Designing a minibinder against the UPF0102 protein AUK05_03195

The target was the UPF0102 protein AUK05_03195 from Candidatus Shapirobacteria.

Target sequence: MRIKEENFNKGRYGEKMALEYLLKKGYELIDQNYSIKIPFKGEIDLIMRDKDRLVFVEVKYKYNDRLGVPEEMIDKRKISKIKRVAEIYIVLNKPTEEKFRIDAVCILGDQIKHYQNLY

Starting binder sequence: QSELVKQLERLLKVLQRILKDLIEEREEAEEEEEDDEEEEEEFNEEIGTFMEMILALKKILRRLRRQ

Structure prediction before any mutation:
Amino acid sequence: MRIKEENFNKGRYGEKMALEYLLKKGYELIDQNYSIKIPFKGEIDLIMRDKDRLVFVEVKYKYNDRLGVPEEMIDKRKISKIKRVAEIYIVLNKPTEEKFRIDAVCILGDQIKHYQNLY
Amino acid sequence: QSELVKQLERLLKVLQRILKDLIEEREEAEEEEEDDEEEEEEFNEEIGTFMEMILALKKILRRLRRQ
């Protein structure tokens, strides 16, 4: 048996923490590690629902701040790439939510910060 | 059949908007880093890819509408 969770358990600790955090905030999980290769290569760490909104979540994790903080890994170009993948997801899946947003969950060690509406 | 054409038309609109956004992002990047050849090549490659996809999709739509 081969599934993404088995292949990512060794390197996906931050995504697990982010998912549990968002679930406790009342978000609903729609998909994990959504990826496309056509028309272009891209991926979204988490796709969640917050009430009537579709939320595309980028997760950034650092064990400590020795190489900077995780927020430094969130830049305008990365957000634009996530937006493009999200727009493709919406066309292909026709979700019932009328609006979407892009969030980031930044984790430094065990400290979690949730940034909303980065798009 | 009609639903497929409608969905492909929606995809076409999204791809065209993405292309427009990429061109604008390239212009903004050029204002900041005029000599960044590697970044410019990455933008040009992405833009070319979306242009090719848009053209291919238009051909597909043209064929489907004839049916």
């Amino acid at each position: 048996m081969r599934i993404k969770e088995e292949n990512f358990n060794k390197g996906r600790y931050g995504e697990k923490m982010a998912l549990e955090y968002l679930l406790k905030k009342g978000y609903e999980l729609i998909d994990q590690n959504y990826s496309i290769k056509i028309p272009f290569k891209g991926e979204i760490d988490l796709i969640m629902r917050d009430k009537d909104r579709l939320v595309f979540v980028e997760v950034k994790y650092k064990y400590n701040d020795r190489l900077g903080v995780p927020e430094e890994m969130i830049d305008k170009r990365k957000i634009s790439k996530i937006k493009r993948v999200a727009e493709i997801y919406i066309v292909l899946n026709k979700p019932t939510e009328e609006k979407f947003r892009i969030d980031a969950v930044c984790i430094l060690g065990d400290q979690i910060k949730h940034y909303q509406n980065l798009y | 059949q009609s639903e497929l054409v409608k969905q492909l038309e929606r995809l076409l609109k999204v791809l065209q908007r993405i292309l427009k956004d990429l061109i604008e992002e390239r212009e903004e990047a050029e204002e900041e880093e005029e000599d960044d050849e590697e970044e410019e090549e990455e933008f040009n490659e992405e833009i070319g890819t979306f242009m090719e996809m848009i053209l291919a999709l238009k051909k597909i739509l043209r064929r489907l509408r004839r049916q």

All structures and outcomes described here are computed predictions, and none has been checked by experiment.

Candidate 1. The starting binder, serving as the parent sequence, was changed by Glu3 to Arg in helix 1 and Glu46 to Arg in helix 2. What followed for predicted binding was impairment. Both changes reversed a negative charge, but neither version had a reliable placement on the target, so no contact could explain the result.

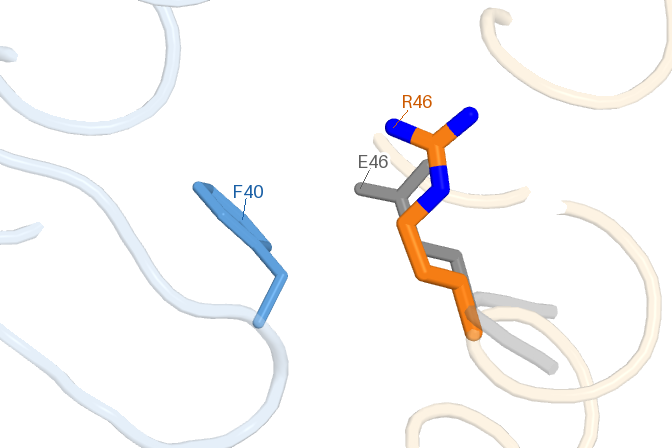
Glu46 to Arg near target Phe40, with the old binder overlaid on the new pose, the old side chain gray, the new one orange and target residues blue. Dashes in these pictures mark polar contacts in a single prediction; the text goes by what most predictions agree on, which may be fewer bonds.

Candidate 2. For binding to the target, Leu11 to Arg with Asp21 to Pro, both in helix 1, was predicted to be detrimental. The binder again found no dependable position. Proline tends to disrupt a helix and arginine replaces a nonpolar side chain poorly, so either could have been responsible.

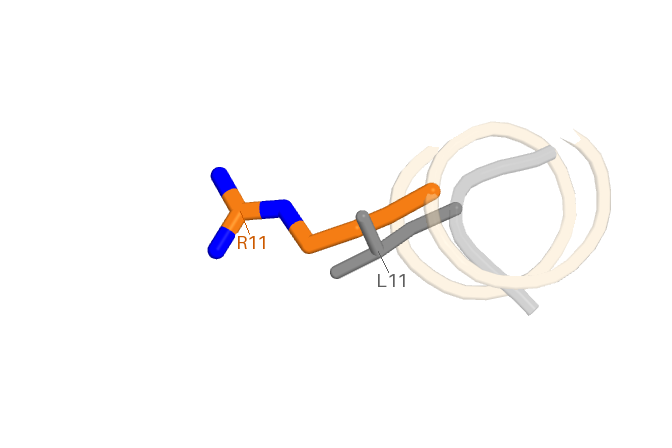
Leu11 to Arg, with the old binder overlaid on the new pose and no target residue near enough to draw.

Candidate 3. Summed up in a word, the prediction for Arg10 to Val and Leu11 to Phe in helix 1, with Phe43 to Leu in helix 2, was "worse." The changes removed a charge and resized two hydrophobic side chains. With the placement still uncertain, the cause remained unknown.

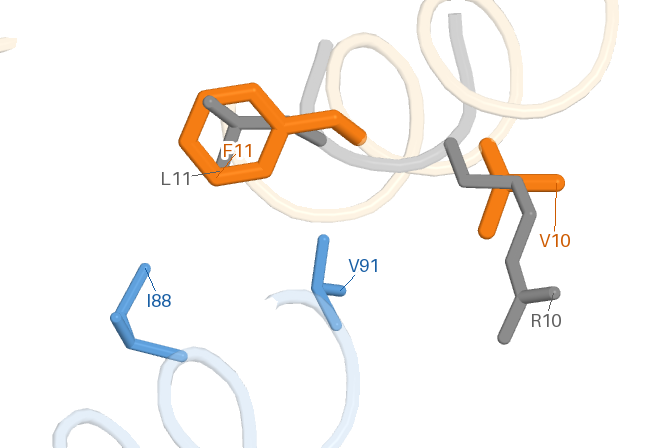
Leu11 to Phe and Arg10 to Val, with target Ile88 and Val91.

Candidate 4. For the variant with Val14 to Ala in helix 1 and Phe43 to Tyr in helix 2, the predicted strength of binding stayed about the same. Contacts could now be made out: Ala14 grazed target Glu87 and Val91, and Tyr43 lay against target Arg77. They brought no clear advantage, and the parent sequence was retained.

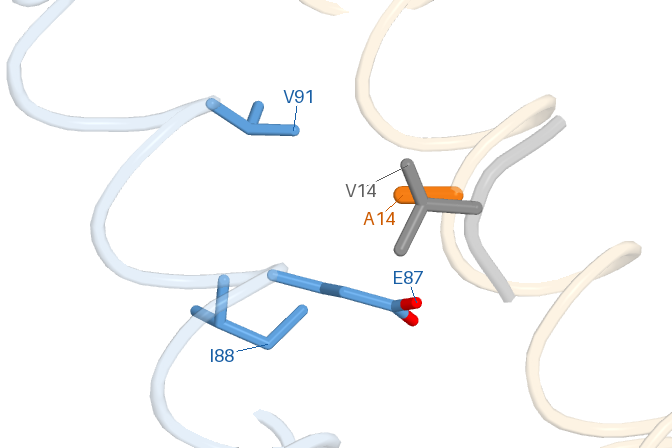
Val14 to Ala, with target Glu87, Ile88 and Val91.

Candidate 5. As far as predicted binding went, Met51 to Arg with Met53 to Ser, both in helix 2, was beneficial. The binder now took up a defined position, with Ser53 against Pro39 in a target loop and Arg51 making no lasting contact. Replacing two flexible, nonpolar methionines may have favored one orientation, although the contributions could not be separated. This became the parent sequence.

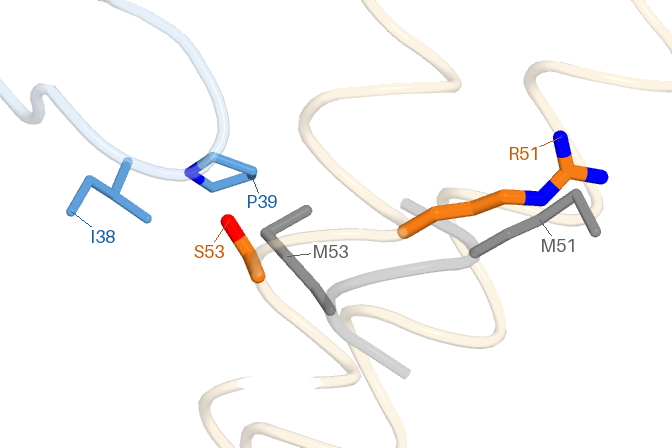
Met53 to Ser and Met51 to Arg, with target Ile38 and Pro39.

Candidate 6. It seemed that Leu22 to Glu with Glu25 to Asn, placed in helix 1 of the parent sequence, was unfavorable to predicted binding. Leu22 had packed against Arg84 on a target helix, and Glu25 had formed a salt bridge with it. The variant had no reliable placement, suggesting that a new acid at 22 could not make up for the original pairing of nonpolar contact and charge.

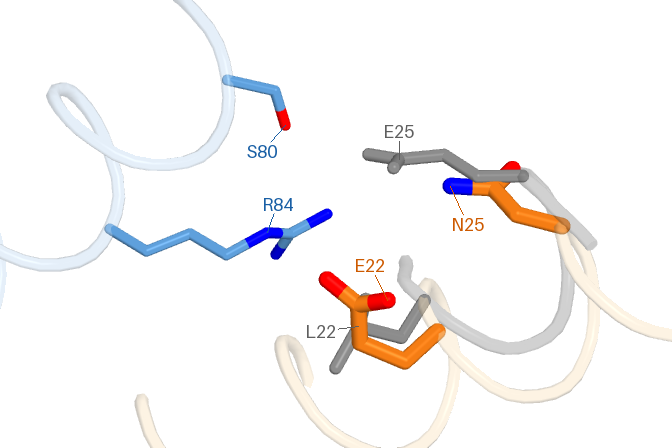
Leu22 to Glu and Glu25 to Asn, with target Ser80 and Arg84.

Candidate 7. The binder was changed by Ile18 to Arg in helix 1 and Phe50 to Leu in helix 2. What followed for predicted binding was severe impairment. Ile18 had rested on target Arg84, and Phe50 on target Pro39 and Phe40, but the variant lost its defined position. Repulsion between Arg18 and target Arg84 was a plausible cause, though the smaller side chain at 50 may have contributed.

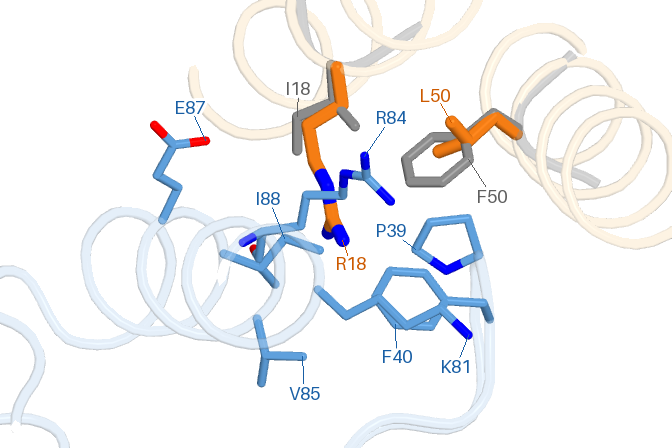
Ile18 to Arg and Phe50 to Leu, overlaid on the earlier design's pose, with target residues including Pro39, Phe40, Arg84 and Glu87.

Candidate 8. For binding to the target, Arg17 to Lys in helix 1 with Glu42 to Trp in helix 2 was predicted to be detrimental. Like the arginine, Lys17 formed a salt bridge with target Glu87 while lying near the positive target Lys83. Trp42 packed on target Arg77, which Glu42 had only brushed, and binder Phe50 gained contact with target Arg84. The added packing did not explain the decline, although losing an acid beside this basic surface might have.

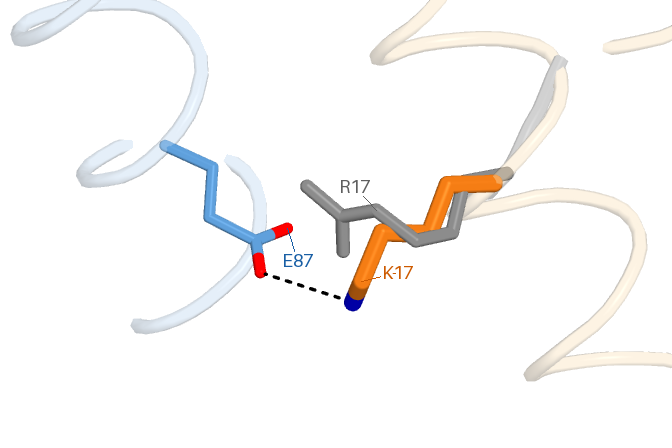
Arg17 to Lys, with target Glu87.

Candidate 9. In brief, the prediction for Ile18 to Gln in helix 1 with Phe43 to Tyr in helix 2 was "much better." Gln18 kept the packing on target Arg84 and added hydrogen bonds to that residue's backbone and to target Glu87. Tyr43 lay on target Arg77, as the phenylalanine had. Binder Glu46 gained contact with target Phe40, while binder Val14 and Leu22 eased away from target Val91 and Arg84, respectively. The uncharged amide of Gln18, suited to a site between opposite charges, was the likelier source of the gain, but it was never tried alone. Both changes entered the parent sequence.

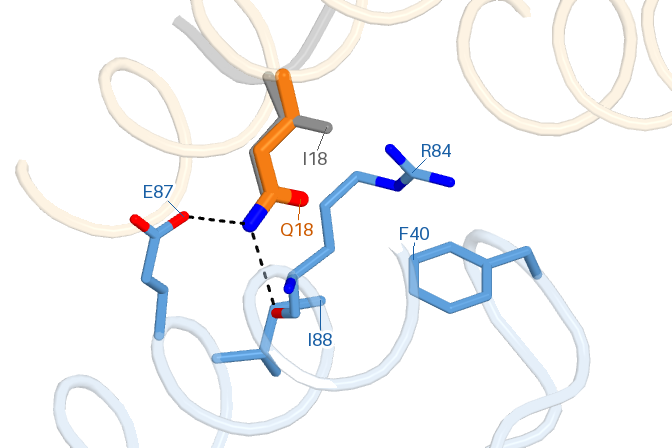
Ile18 to Gln, with target Phe40, Arg84, Glu87 and Ile88.

Candidate 10. For the variant with Leu15 to Phe and Leu22 to Val in helix 1 and Thr49 to Gly in helix 2, the predicted strength of binding grew. Phe15 met target Pro39 and Ile88, as leucine had, perhaps covering these nonpolar residues more fully. Val22 restored packing on target Arg84, while Gly49 gave up most of threonine's contact with target Pro39. Target Arg77 also gained packing from binder Glu39 and a hydrogen bond from binder Tyr43. The three changes shared the credit and were carried into the parent sequence.

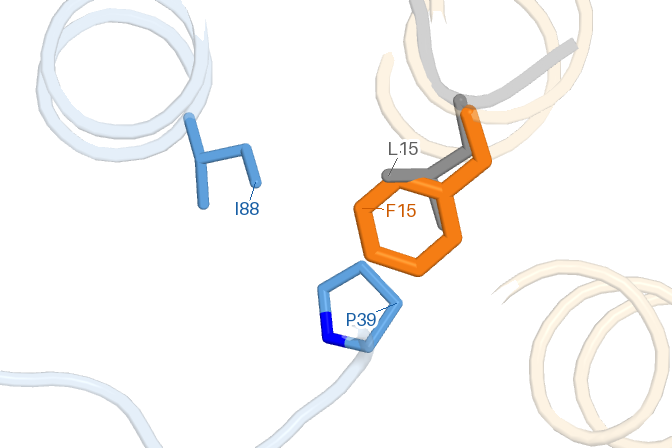
Leu15 to Phe, with target Pro39 and Ile88.

Candidate 11. As far as predicted binding went, Glu46 to Tyr with Phe50 to Gln, both in helix 2, was strongly detrimental. Tyr46 kept contact with target Phe40 but replaced the salt bridge to target Arg84 with packing and a hydrogen bond. Gln50 still met target Pro39 and Phe40, and binder Glu42 gained a salt bridge to target Lys81. A polar amide was probably a poor partner for those nonpolar rings, though the bulk of Tyr46 could also have mattered.

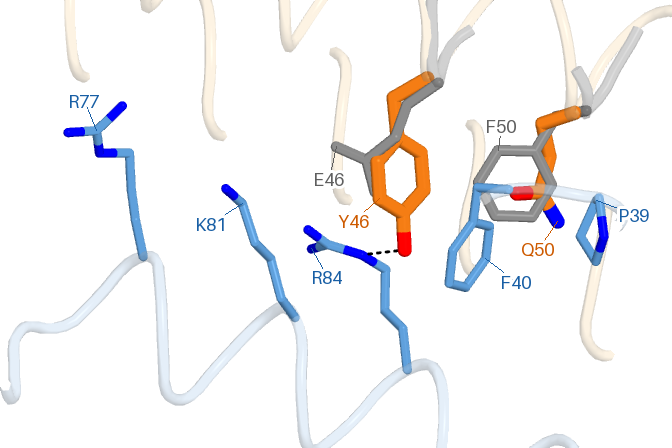
Glu46 to Tyr and Phe50 to Gln, with target Pro39, Phe40, Arg77, Lys81 and Arg84.

Candidate 12. It seemed that Glu46 to Arg with Phe50 to Leu, placed in the parent sequence, was unfavorable to predicted binding. Leu50 preserved the packing on target Pro39 and Phe40. Arg46 lay against target Phe40 and Lys81, but put a positive charge beside target Arg84, where there had been a salt bridge. This repulsion probably outweighed a new salt bridge between binder Glu42 and target Lys81.

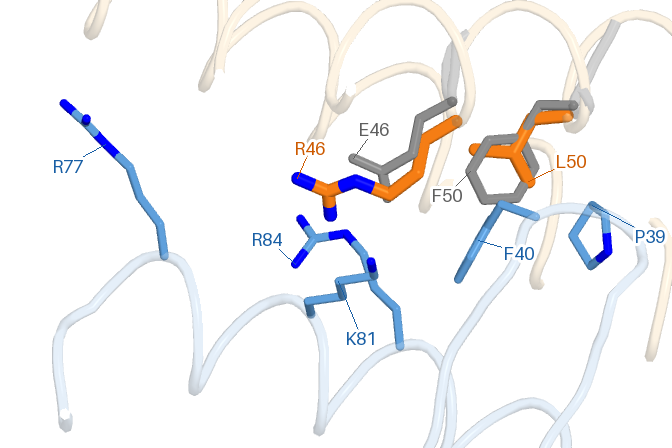
Glu46 to Arg and Phe50 to Leu, with target Pro39, Phe40, Arg77, Lys81 and Arg84.

Candidate 13. The binder was changed by Gly49 to Leu and Phe50 to His. What followed for predicted binding was impairment. Where glycine had skimmed target Pro39, Leu49 packed on target Phe40. His50 kept contact with both residues and added a hydrogen bond between its backbone and that of Pro39, but binder Tyr43 lost its hydrogen bond to target Arg77. The more polar ring at 50, or the added bulk at 49, may have suited the loop less well.

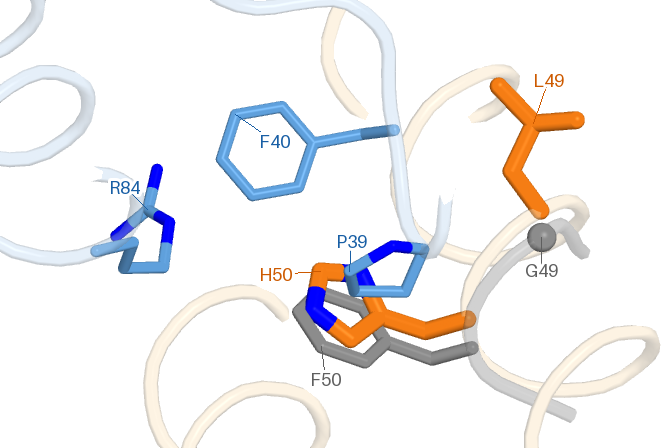
Phe50 to His and Gly49 to Leu, with target Pro39, Phe40 and Arg84.

Candidate 14. For binding to the target, Glu46 to Pro with Phe50 to Leu was predicted to be roughly neutral, and the parent sequence stayed. Both residues kept their packing on the target loop, but the salt bridge from 46 to target Arg84 disappeared. Binder Glu39 and Tyr43 left target Arg77. In possible compensation, binder Glu38 paired with target Arg77, Glu42 paired with target Lys81, and Glu45 reached target Phe40. This candidate differed from candidate 12 only at 46, so proline was better tolerated there than arginine, consistent with charge repulsion.

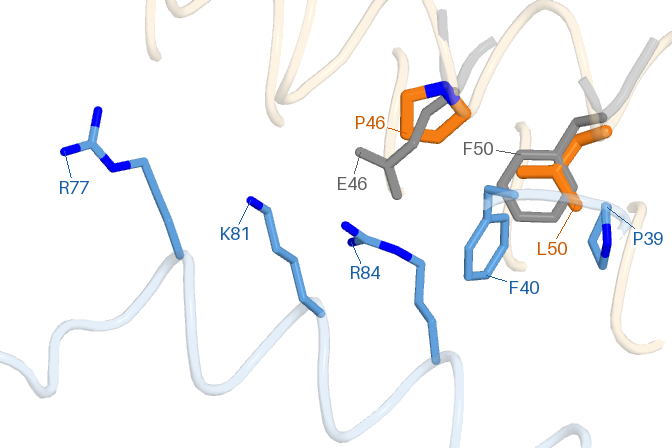
Glu46 to Pro and Phe50 to Leu, with target Pro39, Phe40, Arg77, Lys81 and Arg84.

Candidate 15. In a word, the prediction for Glu46 to Ile with Gly49 to Arg was "worse." Ile46 still packed on target Phe40 but could not pair with target Arg84, and no new contacts appeared elsewhere. Arg49 only brushed target Lys37, Pro39 and Phe40. Removing an acid while adding a base probably made the binder a poorer match for this positively charged region.

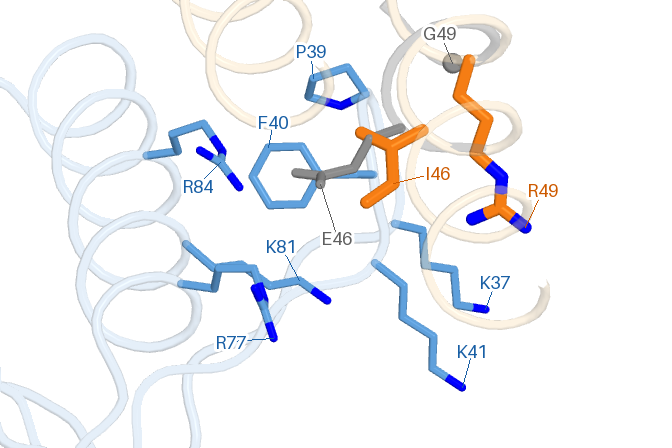
Glu46 to Ile and Gly49 to Arg, with target residues including Lys37, Pro39, Phe40 and Arg84.

Candidate 16. For the variant with Gln7 to Met in helix 1 and Glu46 to Ser and Ser53 to Ala in helix 2, the predicted strength of binding persisted about unchanged. Gln7 had hydrogen-bonded to the backbone of target Val91 and Leu92, whereas Met7 packed on target Val91 and Lys94. Ser46 lost the salt bridge and made only glancing contact with the target loop, while Ala53 stayed on target Pro39. New contacts of binder Arg10 with target Val91, and of binder Glu42 with target Lys81, may have balanced the losses. The parent sequence was kept.

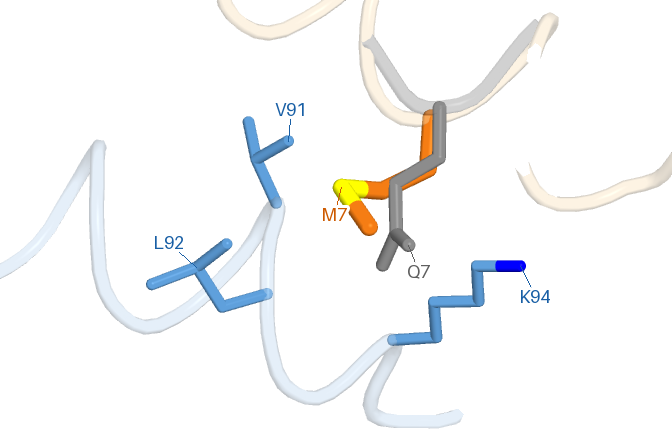
Gln7 to Met, with target Val91, Leu92 and Lys94.

Candidate 17. As far as predicted binding went, Glu42 to Asp with Ser53 to Trp, both in helix 2, was essentially neutral. Asp42 kept the salt bridge to target Arg77, added a hydrogen bond to it from the binder backbone, and also paired with target Lys81. Trp53 extended the packing from target Pro39 to Ile38, and binder Glu46 met target Lys81. However, target Arg77 lost its packing with binder Glu39 and its hydrogen bond with binder Tyr43. Gains and losses apparently canceled, and neither change was adopted.

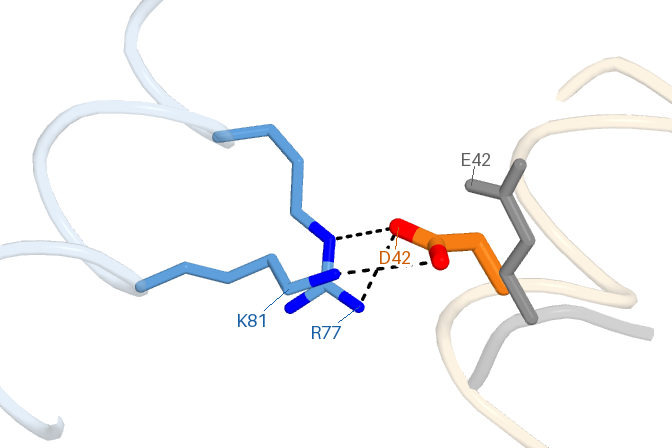
Glu42 to Asp, with target Arg77 and Lys81.

The best design overall was candidate 10, which had a confidently modelled interface and was predicted to bind far better than the starting binder. It carried Leu15 to Phe, Ile18 to Gln, Leu22 to Val, Phe43 to Tyr, Thr49 to Gly, Met51 to Arg and Met53 to Ser.

Final binder sequence: QSELVKQLERLLKVFQRQLKDVIEEREEAEEEEEDDEEEEEEYNEEIGGFRESILALKKILRRLRRQ

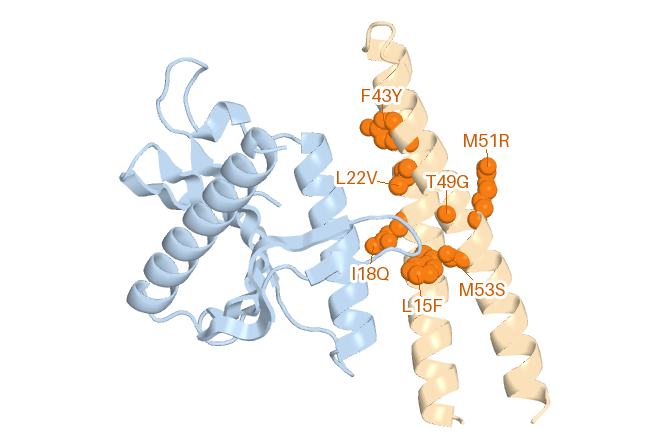
The whole final complex, with the target pale blue, the binder pale orange and side chains that differ from the start as orange spheres.

The predictions favored a binder that covered the target's nonpolar patch and complemented the charged helix beside it. On the nonpolar side, binder Phe15 met target Pro39 and Ile88, Phe50 met target Pro39 and Phe40, and Leu11 met target Val91, with Gln7 hydrogen-bonding to the target backbone nearby. Binder position 50 appeared to need a hydrophobic side chain, with leucine acceptable in one combination, whereas position 53 accepted both small and large residues.

On the charged side, the predictions favored a neutral hydrogen-bonding residue, glutamine, at binder position 18, next to target Arg84 and Glu87. Binder Arg17 paired with Glu87, while Val22, Glu25 and Glu46 surrounded Arg84, although the salt bridge from 46 was dispensable when other contacts formed. Target Arg77 was well served by an acid at binder position 42 and tyrosine at 43, supported by Glu39.

The predictions argued against arginine at binder positions 18 and 46, polar residues at 50, large side chains at 49, and disturbing 22 and 25 together. Because every candidate combined changes, these preferences remained inferences, and additional contacts alone did not ensure better predicted binding.